# Reshaping a nanobody against an OmpH family protein

Our target is an OmpH family outer membrane protein from an unclassified Oleiphilus, or possibly one domain of it: MKVLQYLALVFVLALTSVSANAEVKIGLIDMRAALFSSKAAQAYSDKMVADYKQQDLEVRAVSEAAQKLEMRLQNDAAIMSDSERAKLAADLEEKVQEFRYLKTKLDKALAEKRQEFLEQSRPNLDTVIQKLVEKESLDLILPREAALYAAPGMDYTSQIIEMLDALK

Our starting binder is this nanobody of 118 residues: QVKLEESGGGLVQAGGSLRLSCAASGSVSSIGDIGWFRQAPGKEREFVADIKLNFGLKYYADSVKGRFTIYRDNYKNTVYLQMNSLKPEDTAVYYCNARGAESYKNYWGQGTQVTVSS

Predicted structure:
Amino acid sequence: MKVLQYLALVFVLALTSVSANAEVKIGLIDMRAALFSSKAAQAYSDKMVADYKQQDLEVRAVSEAAQKLEMRLQNDAAIMSDSERAKLAADLEEKVQEFRYLKTKLDKALAEKRQEFLEQSRPNLDTVIQKLVEKESLDLILPREAALYAAPGMDYTSQIIEMLDALK
Amino acid sequence: QVKLEESGGGLVQAGGSLRLSCAASGSVSSIGDIGWFRQAPGKEREFVADIKLNFGLKYYADSVKGRFTIYRDNYKNTVYLQMNSLKPEDTAVYYCNARGAESYKNYWGQGTQVTVSS
């Protein structure tokens, strides 16, 4: 009888101990902000600037040419012949189409380069996430944008940046 | 319409620092980038720095790289140019420039004088 009573008591205590393990530790990370605040992102941005500086200057030049033509049409229309106005309007439309083409091409190239950087960086991100999970004993990581509110200390974005910068 | 107002110019000794501000107002959501140009007496206007608002890319002229920093206050539609280690050859009128994100429009401020004495 006493042995059975001790076994029942131990079993009840073991059940209560199991119930006490229900807490979940959740971390929040803004992955995009973490990656693009890293030193690797700064180095990649410097390369993007160097690679696309000429194309940016070209877009600026065409933009300025279009604005100059538009101002001339606005300011000088009354002293122009019909054929002069038609010529300038055609020239403006040509510059506007050139601007749209070059601007779209540049913006697409820049967006593709940022996406390439994200894809290249995924192994390093996975590594530092795993280390953070182990270090902080996290059960779940959510994107920061999933939370309307989070207590101080639940956001691990700055720790991820530090860990990314510590990788070689 | 976009309006640009520069401030922060002045007289400073060589080696000193100034911070220029460019406050944008009006149709500010249409702006794609904001930057700075300068014009010294007898010279053509030259590029100094630019920041792309969507991508955060920062462009600098070689003559100012490492000494000048362009940055944005996300809350105030204001772009700053921190100018450190100023040299007499940095003396110029500094103009803020904004370019449209989706249009060919360019906007210019009135300029602010920066004078660096030796």
């Amino acid at each position: 009888m006493k042995v059975l009573q001790y076994l029942a008591l131990v079993f009840v205590l073991a059940l209560t101990s199991v119930s006490a393990n229900a807490e979940v530790k959740i971390g929040l990370i803004d992955m995009r902000a973490a990656l693009f605040s890293s030193k690797a992102a700064q180095a990649y941005s410097d390369k993007m600037v160097a690679d696309y500086k000429q194309q940016d200057l070209e877009v600026r030049a065409v933009s300025e040419a279009a604005q100059k033509l538009e101002m001339r049409l606005q300011n000088d229309a009354a002293i122009m012949s019909d054929s002069e106005r038609a010529k300038l309007a055609a020239d403006l439309e040509e510059k506007v189409q050139e601007f749209r083409y070059l601007k779209t091409k540049l913006d697409k190239a820049l967006a593709e380069k940022r996406q390439e950087f994200l894809e290249q960086s995924r192994p390093n991100l996975d590594t530092v996430i795993q280390k953070l999970v182990e270090k902080e004993s996290l059960d779940l990581i959510l994107p920061r944008e999933a939370a309307l509110y989070a207590a101080p200390g639940m956001d691990y974005t700055s720790q991820i940046i530090e860990m990314l910068d510590a990788l070689k | 319409q976009v309006k640009l107002e520069e401030s922060g110019g002045g007289l400073v000794q060589a080696g000193g620092s100034l911070r220029l501000s460019c406050a944008a107002s009006g149709s500010v959501s249409s702006i794609g980038d904001i930057g700075w140009f300068r014009q010294a007496p007898g010279k053509e206007r030259e590029f100094v720095a630019d920041i792309k608002l969507n991508f955060g890319l920062k462009y600098y002229a070689d003559s100012v790289k490492g000494r000048f920093t362009i940055y944005r206050d996300n809350y105030k539609n204001t772009v700053y140019l921190q100018m450190n280690s100023l040299k007499p050859e940095d003396t110029a009128v500094y103009y803020c420039n904004a370019r449209g994100a989706e249009s060919y429009k360019n906007y210019w401020g009135q300029g602010t004088q920066v004078t660096v004495s030796s």

The site is largely helical. The binder's CDR2 loop lies against target Val49, Leu110 and Arg114, while CDR3 reaches target Ser63, Glu70 and Phe99. Numbering runs sequentially along each chain, with no antibody scheme. Every structure and outcome here is a computed prediction, untested by experiment. Each design is compared with the parent, the best one so far.

## 1. Glycine 56 to aspartate, lysine 105 to alanine

In CDR2, binder Gly56 has no lasting contact; in CDR3, Lys105 forms a salt bridge with target Glu70. Predicted binding is stronger, and both substitutions carry forward.

Ala105 gives up that bridge, but binder Asp56 rests on target Phe36 and pairs with Arg32 and Arg114. An acid between arginines is a plausible explanation, though neither substitution is tested alone.

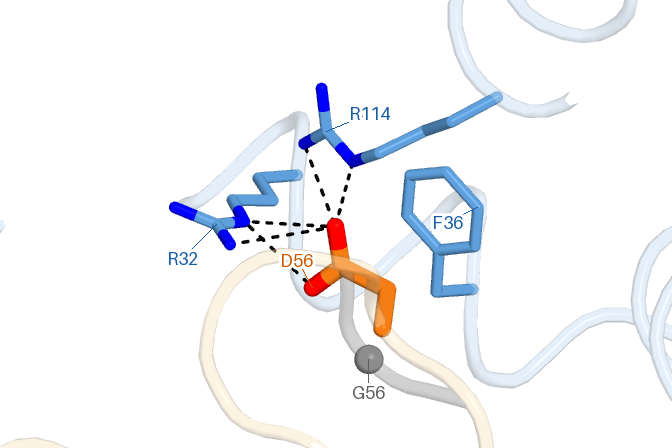
Glycine 56 to aspartate, the old binder overlaid on the new pose, with the old residue gray, the new orange, and target Arg32, Phe36 and Arg114 blue. Each close-up shows one of several predicted models, with close polar atoms joined by dashes; only those that persist from model to model count as bonds in the text.

## 2. Phenylalanine 55 to leucine, serine 103 to glycine

Phe55, in CDR2, lies against target Asp107, Leu110 and Ala111, while Ser103, in CDR3, grazes Phe99. This pair is expected to hurt, so the parent stays.

Leu55 meets target Leu110 and Arg114, and its neighbours lose hold of Arg32. The smaller side chain may seat the loop differently, although glycine's flexibility could also contribute.

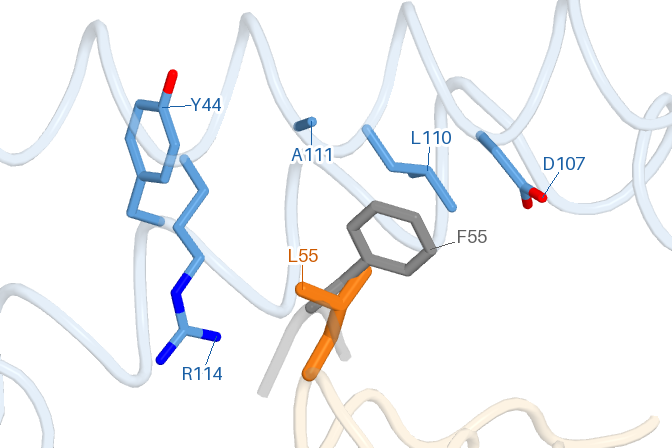
Phenylalanine 55 to leucine, with target Asp107, Leu110, Ala111 and Arg114.

## 3. Aspartate 56 to tryptophan, alanine 101 to tryptophan

Binder Asp56 bridges target Arg32 and Arg114; Ala101, in CDR3, only brushes Lys103 and Asp107. We get a large predicted loss and keep neither substitution.

Trp56 lies against target Phe36, Tyr44, Met48 and Phe117, but the salt bridges are gone. Added hydrophobic contact apparently cannot make up for the charge, with Trp101's share unknown.

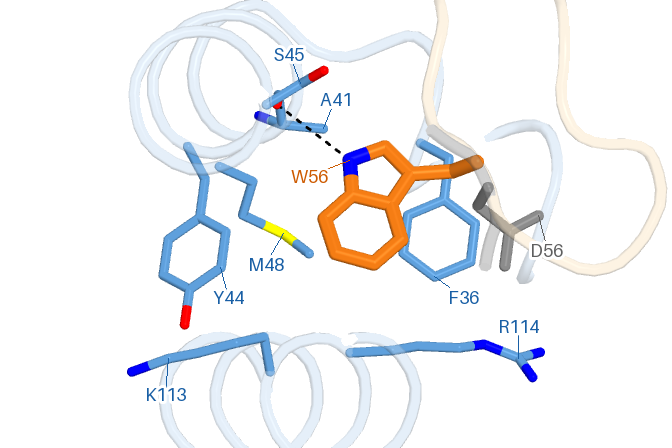
Aspartate 56 to tryptophan, with target Phe36, Tyr44, Met48 and Arg114.

## 4. Tyrosine 104 to isoleucine, asparagine 106 to threonine

Now consider CDR3. Tyr104 spreads across target Ser63, Ala66, Gln67, Val96 and Phe99 and hydrogen-bonds to Glu70. Binder Asn106 has a backbone hydrogen bond with target Gln67. Predicted affinity is lower, and the parent stands.

Ile104 keeps the hydrophobic partners but loses target Gln67 and Glu70, and Thr106 scarcely reaches Gln67. Thinning these polar contacts together may be the cost.

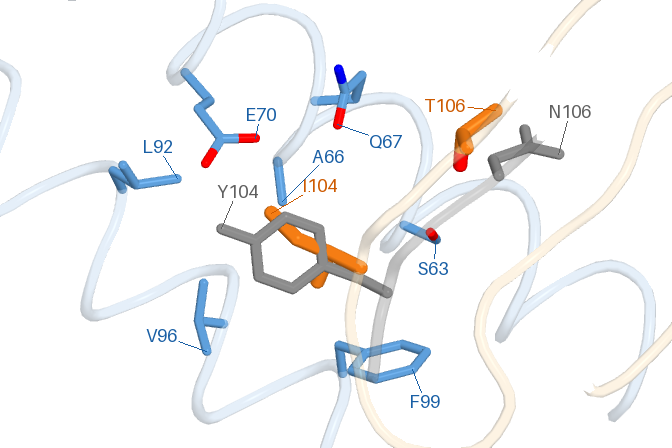
Tyrosine 104 to isoleucine and asparagine 106 to threonine, with target Gln67, Glu70 and Phe99.

## 5. Leucine 57 to valine, lysine 58 to methionine

Back in CDR2, binder Leu57 touches target Ser45, Met48 and Leu110, while Lys58 skims Ser45 and Val49. The pair is predicted to be beneficial, giving us a new parent.

Val57 settles against target Tyr44 and Met48, and Met58 makes a backbone hydrogen bond with Ser45. The segment probably fits this helix better, through either substitution or both.

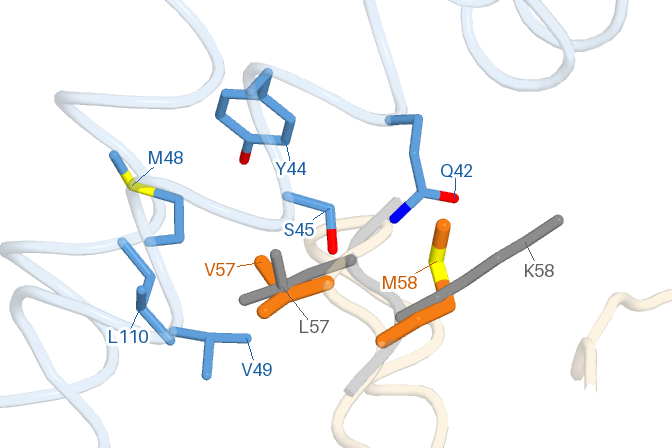
Leucine 57 to valine and lysine 58 to methionine, with target Tyr44, Ser45 and Met48.

## 6. Tyrosine 59 to leucine, asparagine 106 to threonine

Tyr59, in CDR2, leans on the target's Val49, Lys53 and Asp56; binder Asn106 hydrogen-bonds to target Gln67. Predicted binding is weaker, so we discard the pair.

Leu59 still reaches target Val49 and Lys53, but Thr106 loses the hydrogen bond. Binder Asp50 also comes near target Asp56, and repulsion between these acids may contribute.

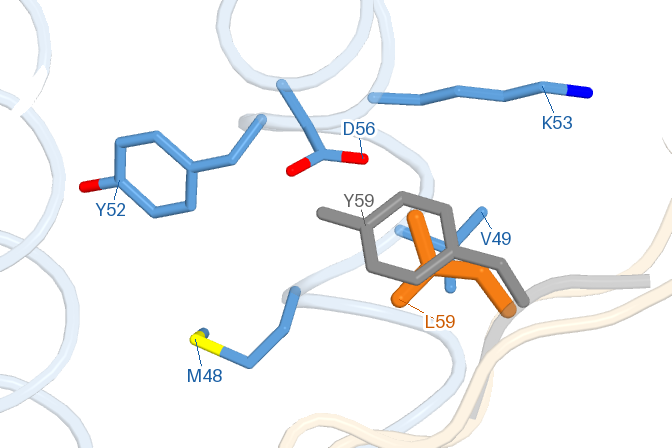
Tyrosine 59 to leucine, with target Val49, Lys53 and Asp56.

## 7. Aspartate 56 to glycine, tyrosine 104 to asparagine

In this parent, binder Asp56 contacts target Phe36 and Arg114, and Tyr104 covers the patch around Ala66 and Phe99. The predicted loss is large, and the parent remains.

No reliable binding pose emerges, so we have no new contacts to read. Removing charge from CDR2 and hydrophobic surface from CDR3 may loosen both footholds.

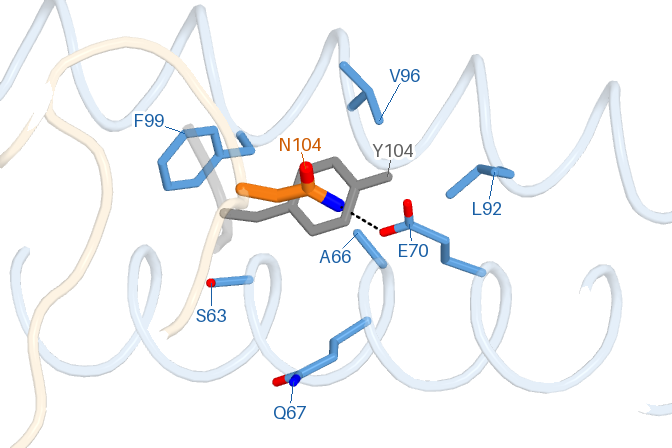
Tyrosine 104 to asparagine, with target Ala66, Glu70, Val96 and Phe99.

## 8. Aspartate 50 to glutamate, phenylalanine 55 to proline

Within CDR2, Asp50 hardly meets target Arg60. Phe55 sits on the target's Leu110 patch and has a backbone hydrogen bond with Tyr44. Predicted affinity is far lower, and neither substitution survives.

The binder cannot be placed with confidence. Proline removes the aromatic ring and constrains the backbone, making it the likelier cause, though Glu50 may share the blame.

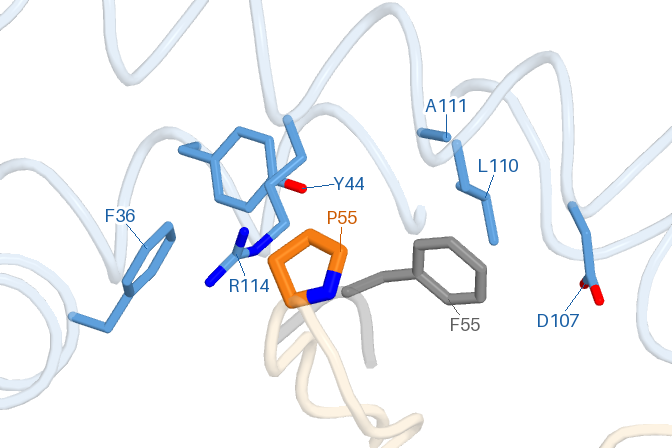
Phenylalanine 55 to proline, overlaid on the parent's pose, with target Tyr44, Leu110 and Ala111.

## 9. Alanine 101 to tyrosine, tyrosine 104 to aspartate

Binder Ala101 lightly touches target Lys103 and Asp107, while Tyr104 spans Val96, Phe99 and Glu70. This design is predicted to be strongly deleterious, and we set it aside.

The binder shifts, Tyr101 meets target Leu57 and Arg60, and Asp104 finds no stable partner. An acid probably suits neither the hydrophobic patch nor the negative charge of target Glu70.

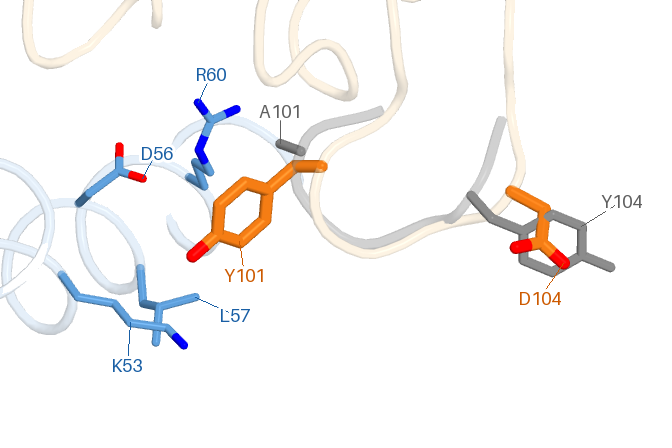
Alanine 101 to tyrosine and tyrosine 104 to aspartate, the old binder overlaid on the new pose, with target Leu57 and Arg60.

## 10. Tyrosine 59 to asparagine

Binder Tyr59 rests against the target's Val49, Lys53 and Asp56. The substitution is expected to help, and this design becomes the parent.

Asn59 retains only target Val49, but binder Asp56 gains a backbone hydrogen bond with target Ser45, which Val57 now touches too. Perhaps a compact polar residue lets the loop settle. Recall that leucine, alongside another substitution, brought no such benefit.

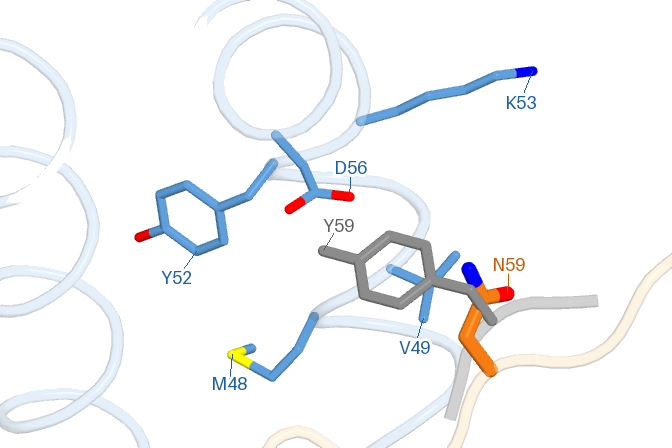
Tyrosine 59 to asparagine, with target Val49, Lys53 and Asp56.

## 11. Aspartate 56 to glutamate, asparagine 106 to threonine

Binder Asp56 pairs with target Arg32 and Arg114, and Asn106 hydrogen-bonds to Gln67. The design is predicted to be neutral, so we keep the parent.

Glu56 still bridges to target Arg114 and lies against Arg32 and Phe36. This time Thr106 holds the bond to target Gln67. Preserving the charge and that bond seems sufficient.

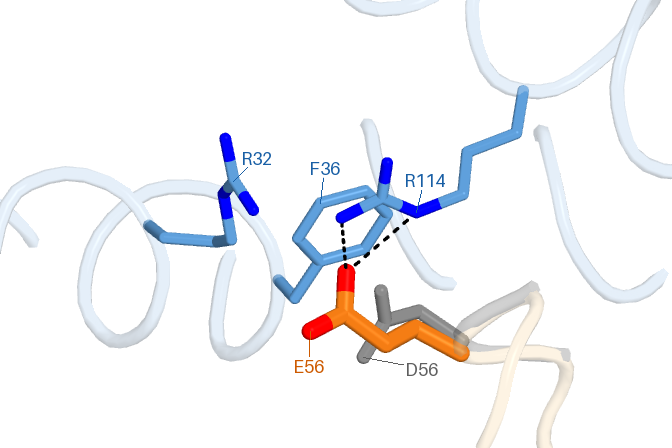
Aspartate 56 to glutamate, with target Arg32, Phe36 and Arg114.

## 12. Tyrosine 104 to valine

Binder Tyr104 covers the target's Phe99 patch and hydrogen-bonds to Glu70. Predicted affinity is about unchanged, and the parent keeps its tyrosine.

Val104 touches target Ser63, Ala66 and Phe99, while binder Ala101 gains a backbone hydrogen bond with target Lys103. The ring and its bond thus appear dispensable here. The earlier isoleucine result may reflect its shape, its companion substitution or its different parent.

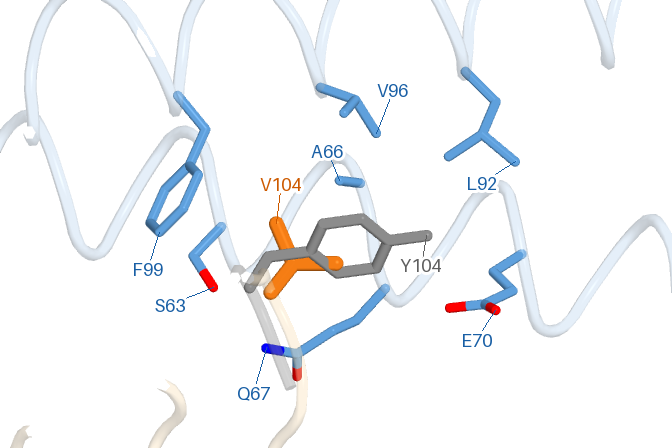
Tyrosine 104 to valine, with target Ser63, Ala66, Glu70 and Phe99.

## 13. Leucine 53 to phenylalanine, aspartate 56 to isoleucine

Leu53, in CDR2, has a backbone hydrogen bond with target Arg32, and binder Asp56 bridges Arg32 and Arg114. Predicted binding is much weaker; the parent stays.

Phe53 loses that bond and merely grazes target Phe36. Ile56 nestles among target Phe36, Tyr44 and Phe117 without salt bridges. As with tryptophan, the missing charge is a likely cause, though not isolated.

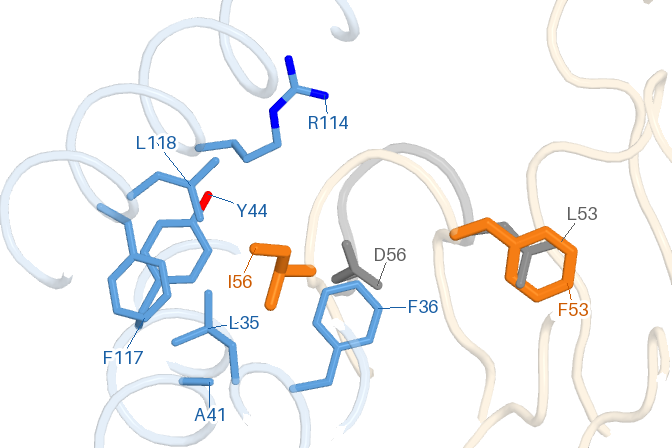
Leucine 53 to phenylalanine and aspartate 56 to isoleucine, with target Phe36, Tyr44, Arg114 and Phe117.

## 14. Asparagine 54 to serine, phenylalanine 55 to leucine

In CDR2, Asn54 just reaches target Arg114, while Phe55 covers Asp107, Leu110 and Ala111. The result is a predicted loss, and we drop both.

Ser54 remains peripheral, and Leu55 keeps target Leu110 and Ala111 but loses Asp107. Both designs with Leu55 fall short, suggesting that the ring fills this surface better.

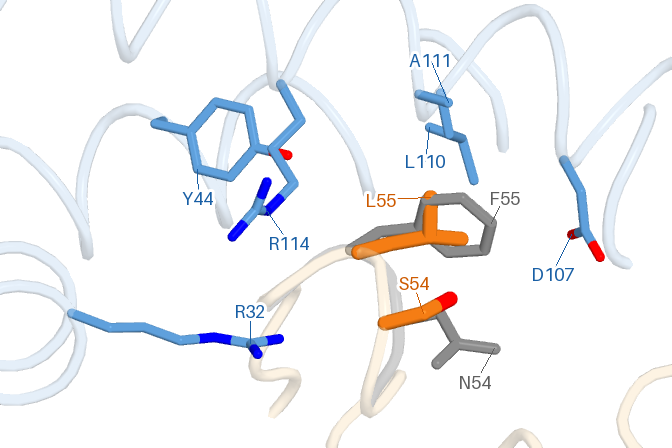
Asparagine 54 to serine and phenylalanine 55 to leucine, with target Asp107, Leu110, Ala111 and Arg114.

## 15. Phenylalanine 55 to glycine, asparagine 59 to serine

Binder Phe55 occupies the target's Leu110 patch, and Asn59 touches Val49. These substitutions are expected to hurt badly, leaving the parent in place.

Gly55 makes no persistent contact, Ser59 only brushes target Val49, and binder Leu53 loses its bond to target Arg32. Without the ring, CDR2 probably loses an anchor, though serine may add to the effect.

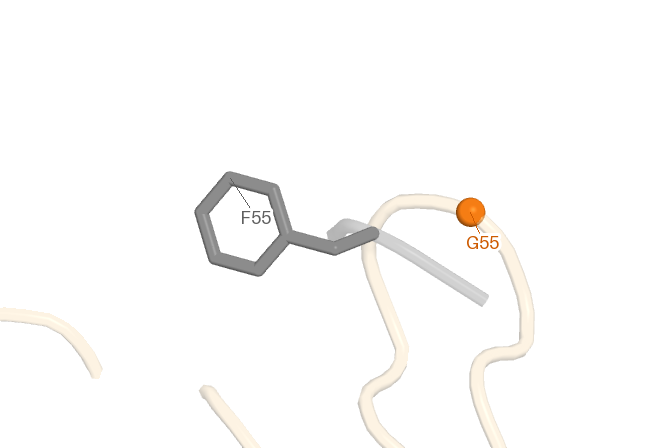
Phenylalanine 55 to glycine, the old binder overlaid on the new pose, with no target residue near enough to draw.

## 16. Lysine 52 to glutamate, leucine 53 to tyrosine

Lys52, in CDR2, forms a salt bridge with target Asp56 and lies against Leu110. Binder Leu53 has its backbone bond with target Arg32. Predicted affinity is much lower, and the parent is retained.

Tyr53 preserves that bond, but Glu52 puts an acid beside target Asp56, and the pose moves. Charge repulsion is the natural inference, although tyrosine's bulk could matter too.

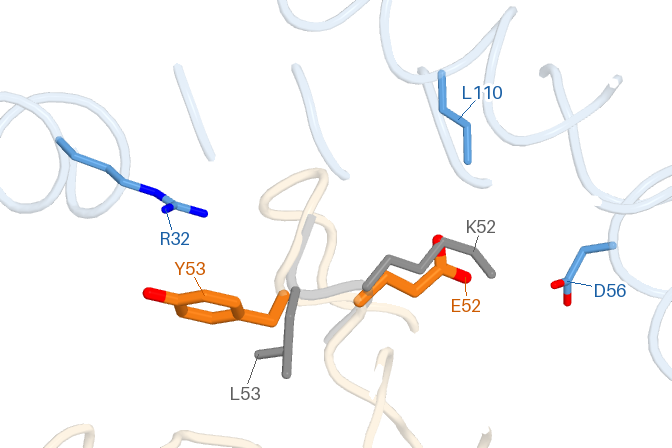
Lysine 52 to glutamate and leucine 53 to tyrosine, with target Arg32, Asp56 and Leu110.

## What this target wants

The best overall is design 10, carrying Asp56, Val57, Met58, Asn59 and Ala105: QVKLEESGGGLVQAGGSLRLSCAASGSVSSIGDIGWFRQAPGKEREFVADIKLNFDVMNYADSVKGRFTIYRDNYKNTVYLQMNSLKPEDTAVYYCNARGAESYANYWGQGTQVTVSS

Its predicted binding is far stronger than the starting nanobody's, and its interface is modelled with confidence.

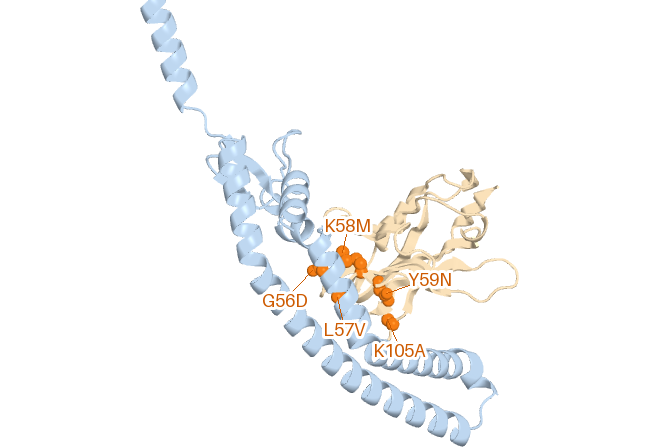
The whole final complex, target pale blue and binder pale orange, with side chains that differ from the start as orange spheres.

So what should we take away? Most substitutions come in pairs, so the lessons are inferences. In CDR2, the predictions favor phenylalanine at 55 against target Leu110 and Ala111, an acid at 56 beside target Arg32 and Arg114, and lysine at 52 facing target Asp56. Along the target helix from Tyr44 to Val49, they favor binder Val57 and Met58 together, followed by a compact, polar Asn59.

In CDR3, they favor hydrophobic surface at 104, from tyrosine or valine, against target Ala66 and Phe99, and a polar residue at 106 that hydrogen-bonds to target Gln67.

They argue against shrinking binder Phe55 or replacing it with proline, trading the acid at 56 for hydrophobic bulk, and placing acids at 52 or 104, where the target presents negative charges of its own.